# Antibody Fv variants against a bacterial DUF2442 domain-containing protein

Target, a bacterial DUF2442 domain-containing protein: MYLKVTDVEYNGDYSLICTFNDGAVKKVDMTPVLDAPAFQELKDLDLFKQFGLDETIFWGNGADIAPEWLYQNGVPVA

Starting Fv, numbered sequentially along each chain: VH: QVQLVQSGAEVKKPGASVKVSCKAFGYTFTRSGIHWVRQAPGQGLEWVGWINPYNGKTNYAQKFQGRVTMTRDTSISTAYMELSRLRSDDTAVYYCARGFHLGGAFDIWGQGTMVTVSS VL: DIQMTQSPSSVSASVGDRVTIACRASESITFFLNWYQQRPGKAPQLLIYAANFLQSGVPSRFSGSGSGTDFTLTINSLQPEDFATYYCQQFKGYPPTFGGGTKLEIK

Predicted structure:
Amino acid sequence: MYLKVTDVEYNGDYSLICTFNDGAVKKVDMTPVLDAPAFQELKDLDLFKQFGLDETIFWGNGADIAPEWLYQNGVPVA
Amino acid sequence: QVQLVQSGAEVKKPGASVKVSCKAFGYTFTRSGIHWVRQAPGQGLEWVGWINPYNGKTNYAQKFQGRVTMTRDTSISTAYMELSRLRSDDTAVYYCARGFHLGGAFDIWGQGTMVTVSS
Amino acid sequence: DIQMTQSPSSVSASVGDRVTIACRASESITFFLNWYQQRPGKAPQLLIYAANFLQSGVPSRFSGSGSGTDFTLTINSLQPEDFATYYCQQFKGYPPTFGGGTKLEIK
């Protein structure tokens, strides 16, 4: 199955709650990726909150993130 | 289905300019950065620069500063790279590539555009 | 600029062999490291992103490991289609830079 993000909610700070197409729901801390060049301007939380969803999470500045990274680095939400 | 299609090969004299196009298909053009990478014959890969198609922001490798301009036309989902004051060591295949995962992995590449600079 | 040093520059191997290719960064790039395969006359293709994540459609015989400055691409049970040139690339900072490449040839 090709992994996809089917829902995303802002969870405070640089944290997101992601739902995947296999039904998993995970809390993901995005702090480890903030040093990437495309994420530098997303250190501004107002911009970080302005994400979209199309099979995965993306931002208006051209940044996106692989569903597999979110899945492996997320913590299950009970 | 998701693909980048580049303009055709160019033959130029030293001192001229070249403009290479890169048209995106099968995804929303403004969501992902477009990178330009070149490869001289028999050589490795060299990053030229990047454009954010959403806002037009660019970043160029220092050796190309002042000679390269990257633009885009969002109405036709097309990015452009123009390189001026060409020299023989600019002879290379020029690729456009889509940024993936933090914008830094190049998951879709154009077919390449050969630019030959000779007198 | 962050320099990427790839070794070996070439390797001869037989179908079925296990091959490892090394990539070293001049400073820590944490996990911001990608691997590409390029067949002759073709554009590069992404194999591994973020050090150890397999790109969709890439066979599981490919794997990546490492963090910080030292990274490895491993090909288990080499197949005929794997004879190509392999590049590492960092994306911790601008400019993104590539290793010099490793040419994998049939023995």

All structures and binding outcomes here were predicted computationally, and none was measured.

## 1. Heavy-chain Phe100 to Ser

Changing heavy-chain Phe100 to Ser, in CDR-H3, made predicted binding much weaker than in the starting design, which remained the parent. The phenyl ring had rested against target Ala66, a nonpolar contact that a small polar serine is unlikely to replace. The mutant could not be placed reliably on the target, so this explanation is an inference from the parent.

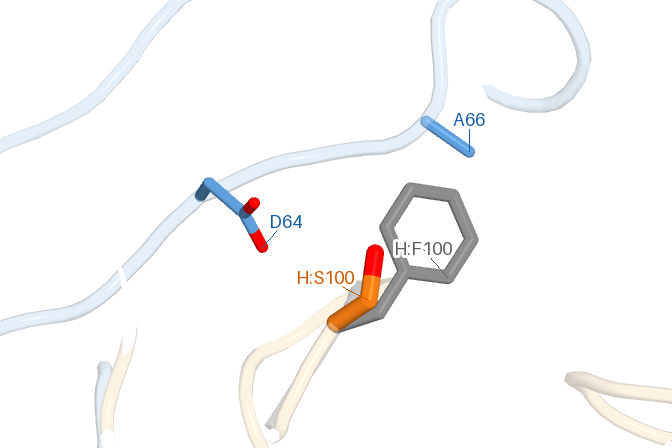
Heavy-chain Phe100 to Ser beside target Asp64 and Ala66, with the old side chain in gray, the new one in orange and target residues in blue. Only one of the repeated predictions is pictured each time, with dashes for its possible hydrogen bonds; the description keeps to bonds found in a majority of the models.

## 2. Light-chain Phe31 to Leu

With light-chain Phe31 changed to Leu in CDR-L1, predicted affinity fell sharply, and the parent was kept. Phe31 had covered Pro32 and Val33 on a target helix, whereas the mutant had no dependable binding geometry. Leucine is also hydrophobic, which suggests that the ring's reach or flat face mattered.

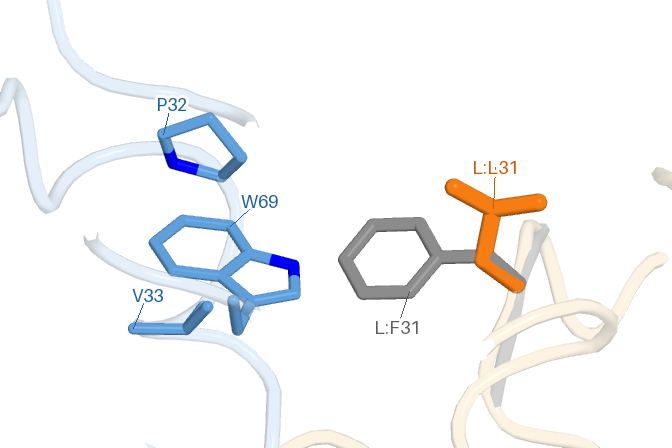
Light-chain Phe31 to Leu, overlaid on the parent's pose, with target Pro32, Val33 and Trp69.

## 3. Heavy-chain Tyr54 to Asn; light-chain Tyr94 to Phe

This mutant combined heavy-chain Tyr54 to Asn (CDR-H2) with light-chain Tyr94 to Phe (CDR-L3), and its predicted binding was far weaker. In the parent, Tyr54 grazed target Gly60 and Tyr94 lay against target Pro37. The mutant's placement was too uncertain to show whether losing the heavy-chain ring or the light-chain hydroxyl was responsible. Neither change was kept.

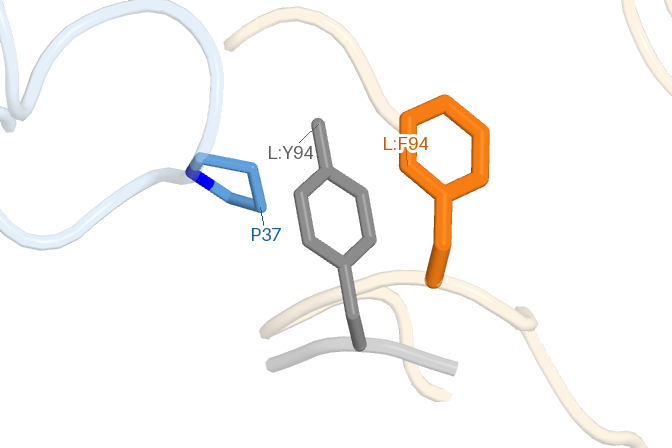
Light-chain Tyr94 to Phe next to target Pro37.

## 4. Heavy-chain Gly33 to Asn

Heavy-chain Gly33 to Asn, in CDR-H1, raised predicted affinity greatly, and this mutant became the parent. Glycine had only skimmed target Gly62, and asparagine made similarly faint contact with target Asn61 and Gly62. An amide may suit the exposed backbone of this loop, but the contacts do not explain so large a gain.

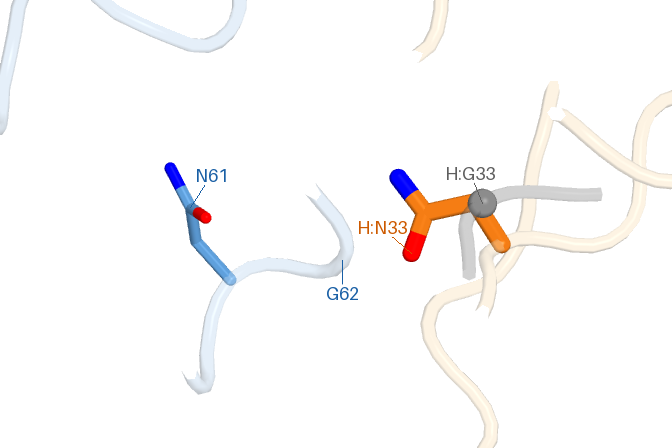
Heavy-chain Gly33 to Asn beside target Asn61 and Gly62.

## 5. Light-chain Lys92 to Arg and Pro96 to Phe

Two CDR-L3 changes, light-chain Lys92 to Arg and Pro96 to Phe, strengthened predicted binding and were carried forward. Lys92 had been at the edge of contact with target Asp35 and Pro37, while Arg92 packed against Asp35 and hydrogen-bonded to its backbone. Phe96 just reached target Pro37, where proline had made no consistent contact. The heavy-chain Leu102 backbone also gained a hydrogen bond to target Asp64. Arginine's broad hydrogen-bonding group plausibly helped, although neither change was tested alone.

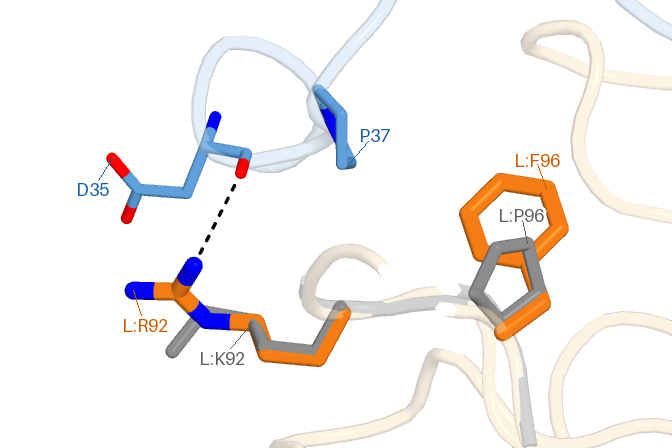
Light-chain Lys92 to Arg and Pro96 to Phe with target Asp35 and Pro37.

## 6. Heavy-chain Asn33 to Gly

Returning heavy-chain Asn33 to Gly lowered predicted affinity, so asparagine stayed. The faint contact with target Asn61 disappeared, leaving only that with Gly62. Asparagine had now been favored in two backgrounds, perhaps because it fills space or makes CDR-H1 less flexible than glycine does.

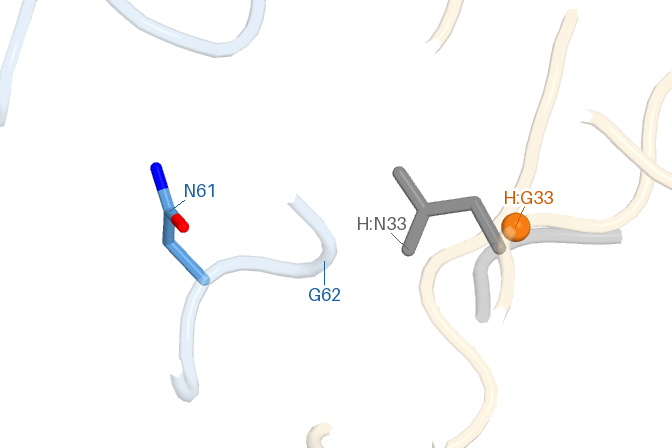
Heavy-chain Asn33 to Gly beside target Asn61 and Gly62.

## 7. Light-chain Phe53 to Val

When light-chain Phe53 in CDR-L2 was changed to Val, predicted binding became much weaker, and the parent stood. The ring had spanned Glu68, Trp69 and Gln72 on a target helix, but valine only brushed Glu68 and Gln72. It was probably too short to cover this surface, and new packing between light-chain Phe31 and target Trp69 did not compensate.

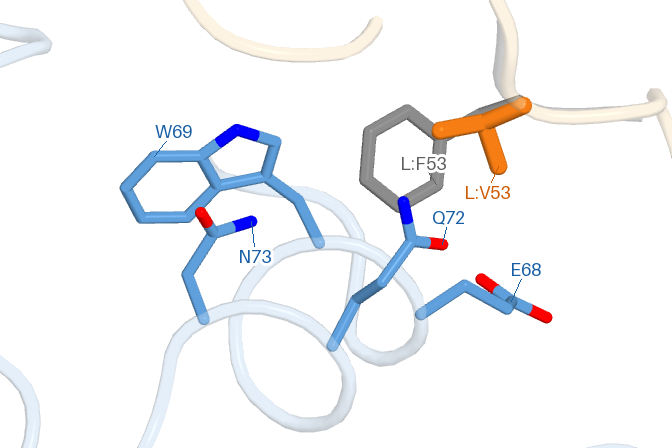
Light-chain Phe53 to Val with target Glu68, Trp69, Gln72 and Asn73.

## 8. Heavy-chain Tyr54 to Asp and His101 to Ile

Heavy-chain Tyr54 to Asp and His101 to Ile (CDR-H3) together caused a steep fall in predicted affinity and were dropped. His101 had packed against target Ile65, Ala66 and Trp69 and hydrogen-bonded to the Ala66 backbone. Isoleucine, which has no polar side-chain atoms, retained only the Ala66 packing and the position's backbone bond to target Asp64. Heavy-chain Leu102 also lost a hydrogen bond to Asp64.

Asp54 grazed target Gly60 as tyrosine had, but brought negative charge toward an acidic target. Either change could have contributed.

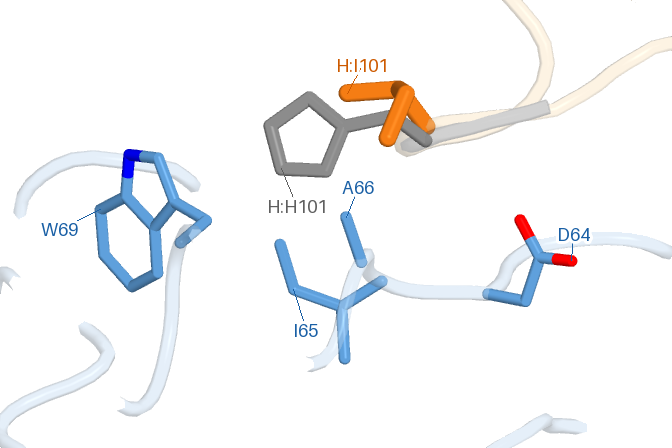
Heavy-chain His101 to Ile with target Asp64, Ile65, Ala66 and Trp69.

## 9. Heavy-chain Leu102 to Val; light-chain Tyr49 to Phe

Pairing heavy-chain Leu102 to Val (CDR-H3) with light-chain Tyr49 to Phe (framework) weakened predicted binding, and the parent was retained. Leu102 had sat among the hydrophobic target residues Val33, Ala36, Phe39 and Ile65, and the shorter valine no longer reached Ile65. Phe49 still met target Ala66 but lacked the hydroxyl that had bonded to Glu68. The costs of these losses could not be separated.

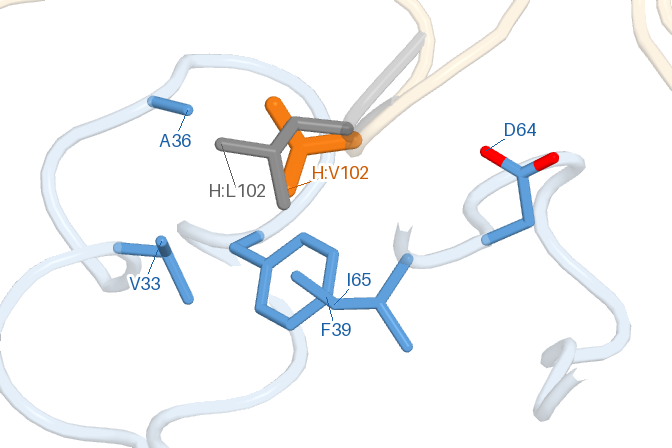
Heavy-chain Leu102 to Val with target Val33, Ala36, Phe39, Asp64 and Ile65.

## 10. Heavy-chain Phe100 to Arg; light-chain Tyr49 to Phe and Phe53 to Tyr

With heavy-chain Phe100 to Arg, light-chain Tyr49 to Phe and light-chain Phe53 to Tyr combined, predicted affinity fell far below the parent's. Arg100 traded packing on target Ala66 for a salt bridge with Asp64. Tyr53 kept its helix contacts and added a hydrogen bond to target Gln72, while Phe49 again lacked the bond to target Glu68.

Nearby, heavy-chain His101 lost its hold on target Trp69 and the Ala66 backbone, and heavy-chain Leu102 lost contact with target Ala36. The new polar contacts apparently could not offset a poorer CDR-H3 fit. None of the changes was kept.

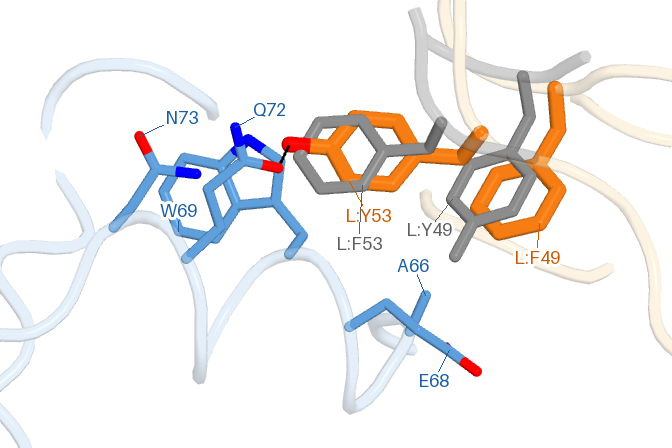
Light-chain Phe53 to Tyr and Tyr49 to Phe with target Ala66, Glu68, Trp69, Gln72 and Asn73.

## 11. Heavy-chain Ser32 to Tyr

The CDR-H1 change of heavy-chain Ser32 to Tyr gave weaker predicted binding and was not carried forward. Serine had no lasting contact with the target, whereas tyrosine lay against target Asp64. That added contact does not account for the result, though a bulky ring might crowd the aspartate or shield its charge from water.

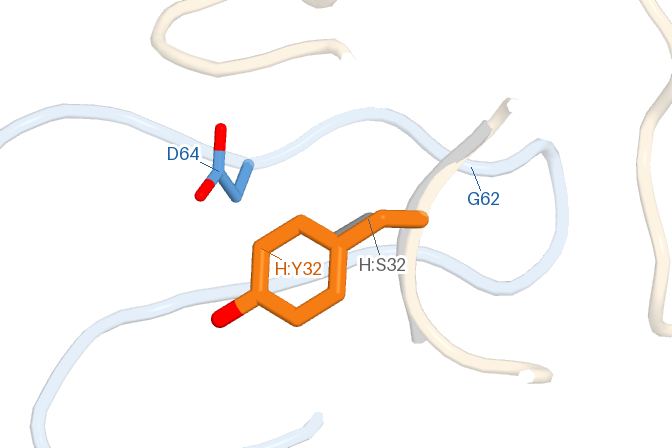
Heavy-chain Ser32 to Tyr near target Gly62 and Asp64.

## 12. Heavy-chain Leu102 to Phe

After heavy-chain Leu102 was changed to Phe, predicted affinity fell, so leucine stayed. The ring kept contact with target Val33, Phe39 and Ile65 but exchanged Ala36 for Trp69. Its backbone bonds to target Asp64 survived, and heavy-chain Gly103 gained one there.

However, heavy-chain Phe100 shifted from target Ala66 to Asp64, and heavy-chain His101 lost its Trp69 packing and its bond to the Ala66 backbone. The larger side chain seems to have fitted only by displacing its CDR-H3 neighbors.

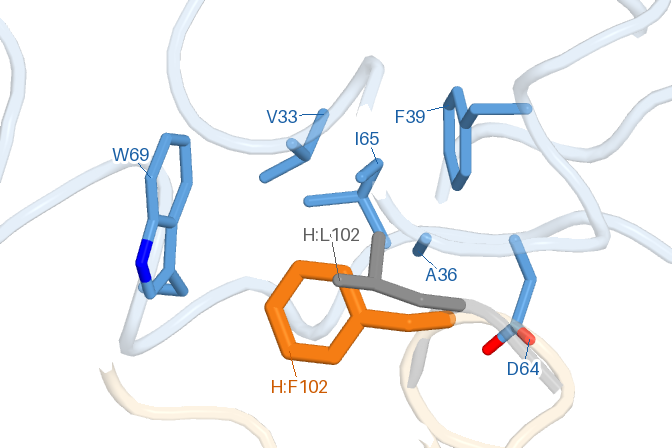
Heavy-chain Leu102 to Phe with target Val33, Ala36, Phe39, Asp64, Ile65 and Trp69.

## 13. Heavy-chain Asn33 to His and His101 to Asn; light-chain Phe53 to Leu

A mutant carrying heavy-chain Asn33 to His, heavy-chain His101 to Asn and light-chain Phe53 to Leu was predicted to bind more weakly and was set aside. His33 packed against target Gly62 and hydrogen-bonded to the Asn61 backbone. Asn101 preserved histidine's hydrogen bonds but lost its packing on target Ile65 and Trp69, and Leu53 no longer covered target Gln72.

Heavy-chain Leu102 also lost target Ala36 and a bond to Asp64, while light-chain Phe31 picked up target Trp69. Reduced packing may have outweighed the gains, but no single change can be blamed.

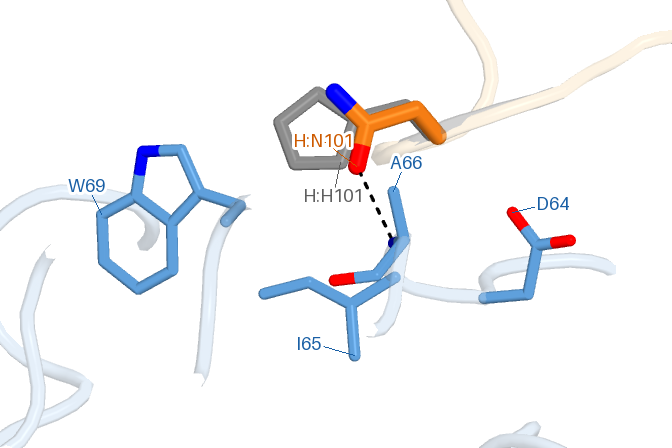
Heavy-chain His101 to Asn with target Asp64, Ile65, Ala66 and Trp69.

## 14. Heavy-chain Tyr54 to Ile; light-chain Phe32 to Tyr and Gly93 to Glu

Heavy-chain Tyr54 to Ile was combined with light-chain Phe32 to Tyr (CDR-L1) and Gly93 to Glu (CDR-L3). Predicted affinity rose, and all three changes entered the parent. Ile54 packed against target Gly60, which tyrosine had only grazed. Phe32 had lain against target Val33, Asp35 and Ala36. Tyr32 kept the latter two and added hydrogen bonds to Asp35 and the Ala36 backbone. Glu93, like glycine, scarcely reached target Pro37.

Elsewhere, light-chain Arg92 gained a salt bridge with target Asp35, and heavy-chain Arg31 and Asn33 bonded to the backbones of target Asp54 and Asn61, respectively. Light-chain Phe31 lost target Pro32. The richer polar network is a plausible cause of the rise, but the credit belongs to the combination.

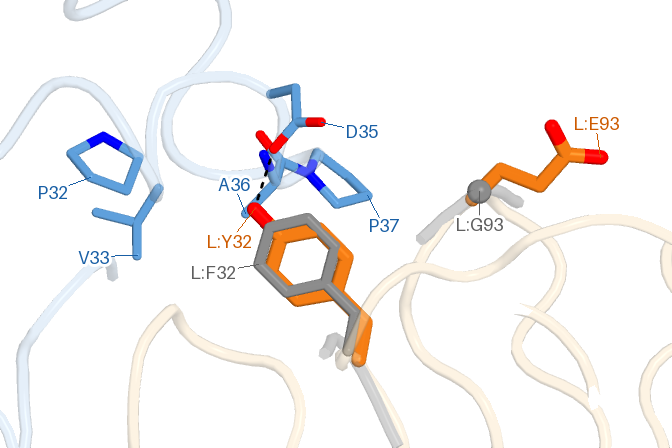
Light-chain Phe32 to Tyr and Gly93 to Glu with target Pro32, Val33, Asp35, Ala36 and Pro37.

## 15. Light-chain Ser56 to Ile, Arg92 to Gln and Tyr94 to Ser

Light-chain Ser56 to Ile (CDR-L2), Arg92 to Gln and Tyr94 to Ser left predicted binding much weaker, and the parent was kept. Neutral Gln92 lost arginine's salt bridge and hydrogen bond with target Asp35, and Ser94 no longer covered target Pro37. Heavy-chain Asn33 also lost its bond to target Asn61. Ile56 packed more fully against target Tyr2, as did light-chain Phe96 against Pro37, but the losses in CDR-L3 probably mattered more.

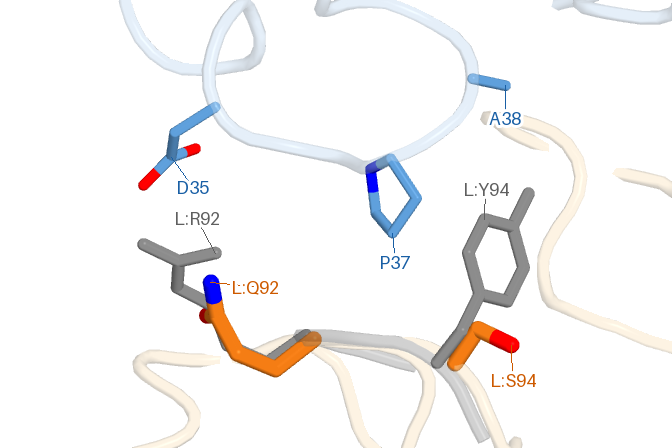
Light-chain Arg92 to Gln and Tyr94 to Ser with target Asp35, Pro37 and Ala38.

## 16. Light-chain Tyr32 to His

Changing light-chain Tyr32 to His reduced predicted affinity, so tyrosine remained. Histidine still packed against target Ala36 but made neither of tyrosine's hydrogen bonds. Light-chain Arg92 lost its packing and salt bridge with target Asp35, and light-chain Phe31 lost target Val33. Tyrosine's longer reach likely both supplied direct bonds and helped position these neighbors.

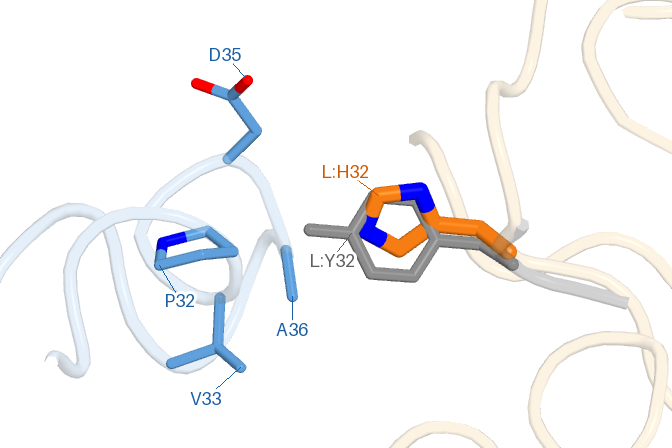
Light-chain Tyr32 to His with target Pro32, Val33, Asp35 and Ala36.

## Best design and what the predictions favored

Mutant 14 was the best overall, with a confidently modelled interface and far stronger predicted binding than the starting design. It carried heavy-chain Gly33 to Asn and Tyr54 to Ile, plus light-chain Phe32 to Tyr, Lys92 to Arg, Gly93 to Glu and Pro96 to Phe.

Its sequence: VH: QVQLVQSGAEVKKPGASVKVSCKAFGYTFTRSNIHWVRQAPGQGLEWVGWINPINGKTNYAQKFQGRVTMTRDTSISTAYMELSRLRSDDTAVYYCARGFHLGGAFDIWGQGTMVTVSS VL: DIQMTQSPSSVSASVGDRVTIACRASESITFYLNWYQQRPGKAPQLLIYAANFLQSGVPSRFSGSGSGTDFTLTINSLQPEDFATYYCQQFREYPFTFGGGTKLEIK

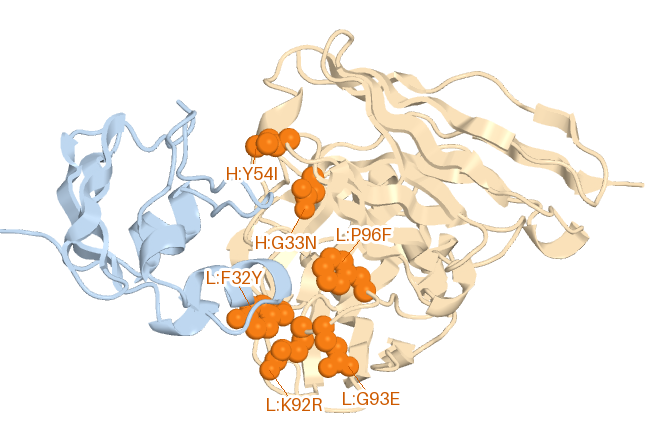
The whole final complex, with the target in pale blue, the Fv in pale orange and side chains that differ from the start as orange spheres.

In the heavy chain, the predictions favored a closely fitted CDR-H3: aromatic Phe100 on target Ala66, His101 combining ring packing with hydrogen bonding, and medium-sized Leu102 among target Val33, Ala36, Phe39 and Ile65. This loop's backbone bonded to target Asp64. Asparagine was preferred to glycine at heavy-chain position 33. Heavy-chain Arg31 and Asn52 supplied further polar contacts but were never varied.

In the light chain, the predictions favored aromatic rings at positions 31 and 53 against the target's helices, with hydrogen-bonding Tyr32 and positively charged Arg92 around target Asp35. Light-chain Tyr49 at target Glu68 and Tyr94 at target Pro37 also appeared worth keeping, although they, like Arg92, were changed only in combinations.

The predictions argued against shrinking the aromatic side chains at heavy-chain position 100 or light-chain positions 31, 32 and 53, and against adding bulk at heavy-chain positions 32 and 102. They also disfavored gaining new contacts at the expense of CDR-H3 packing.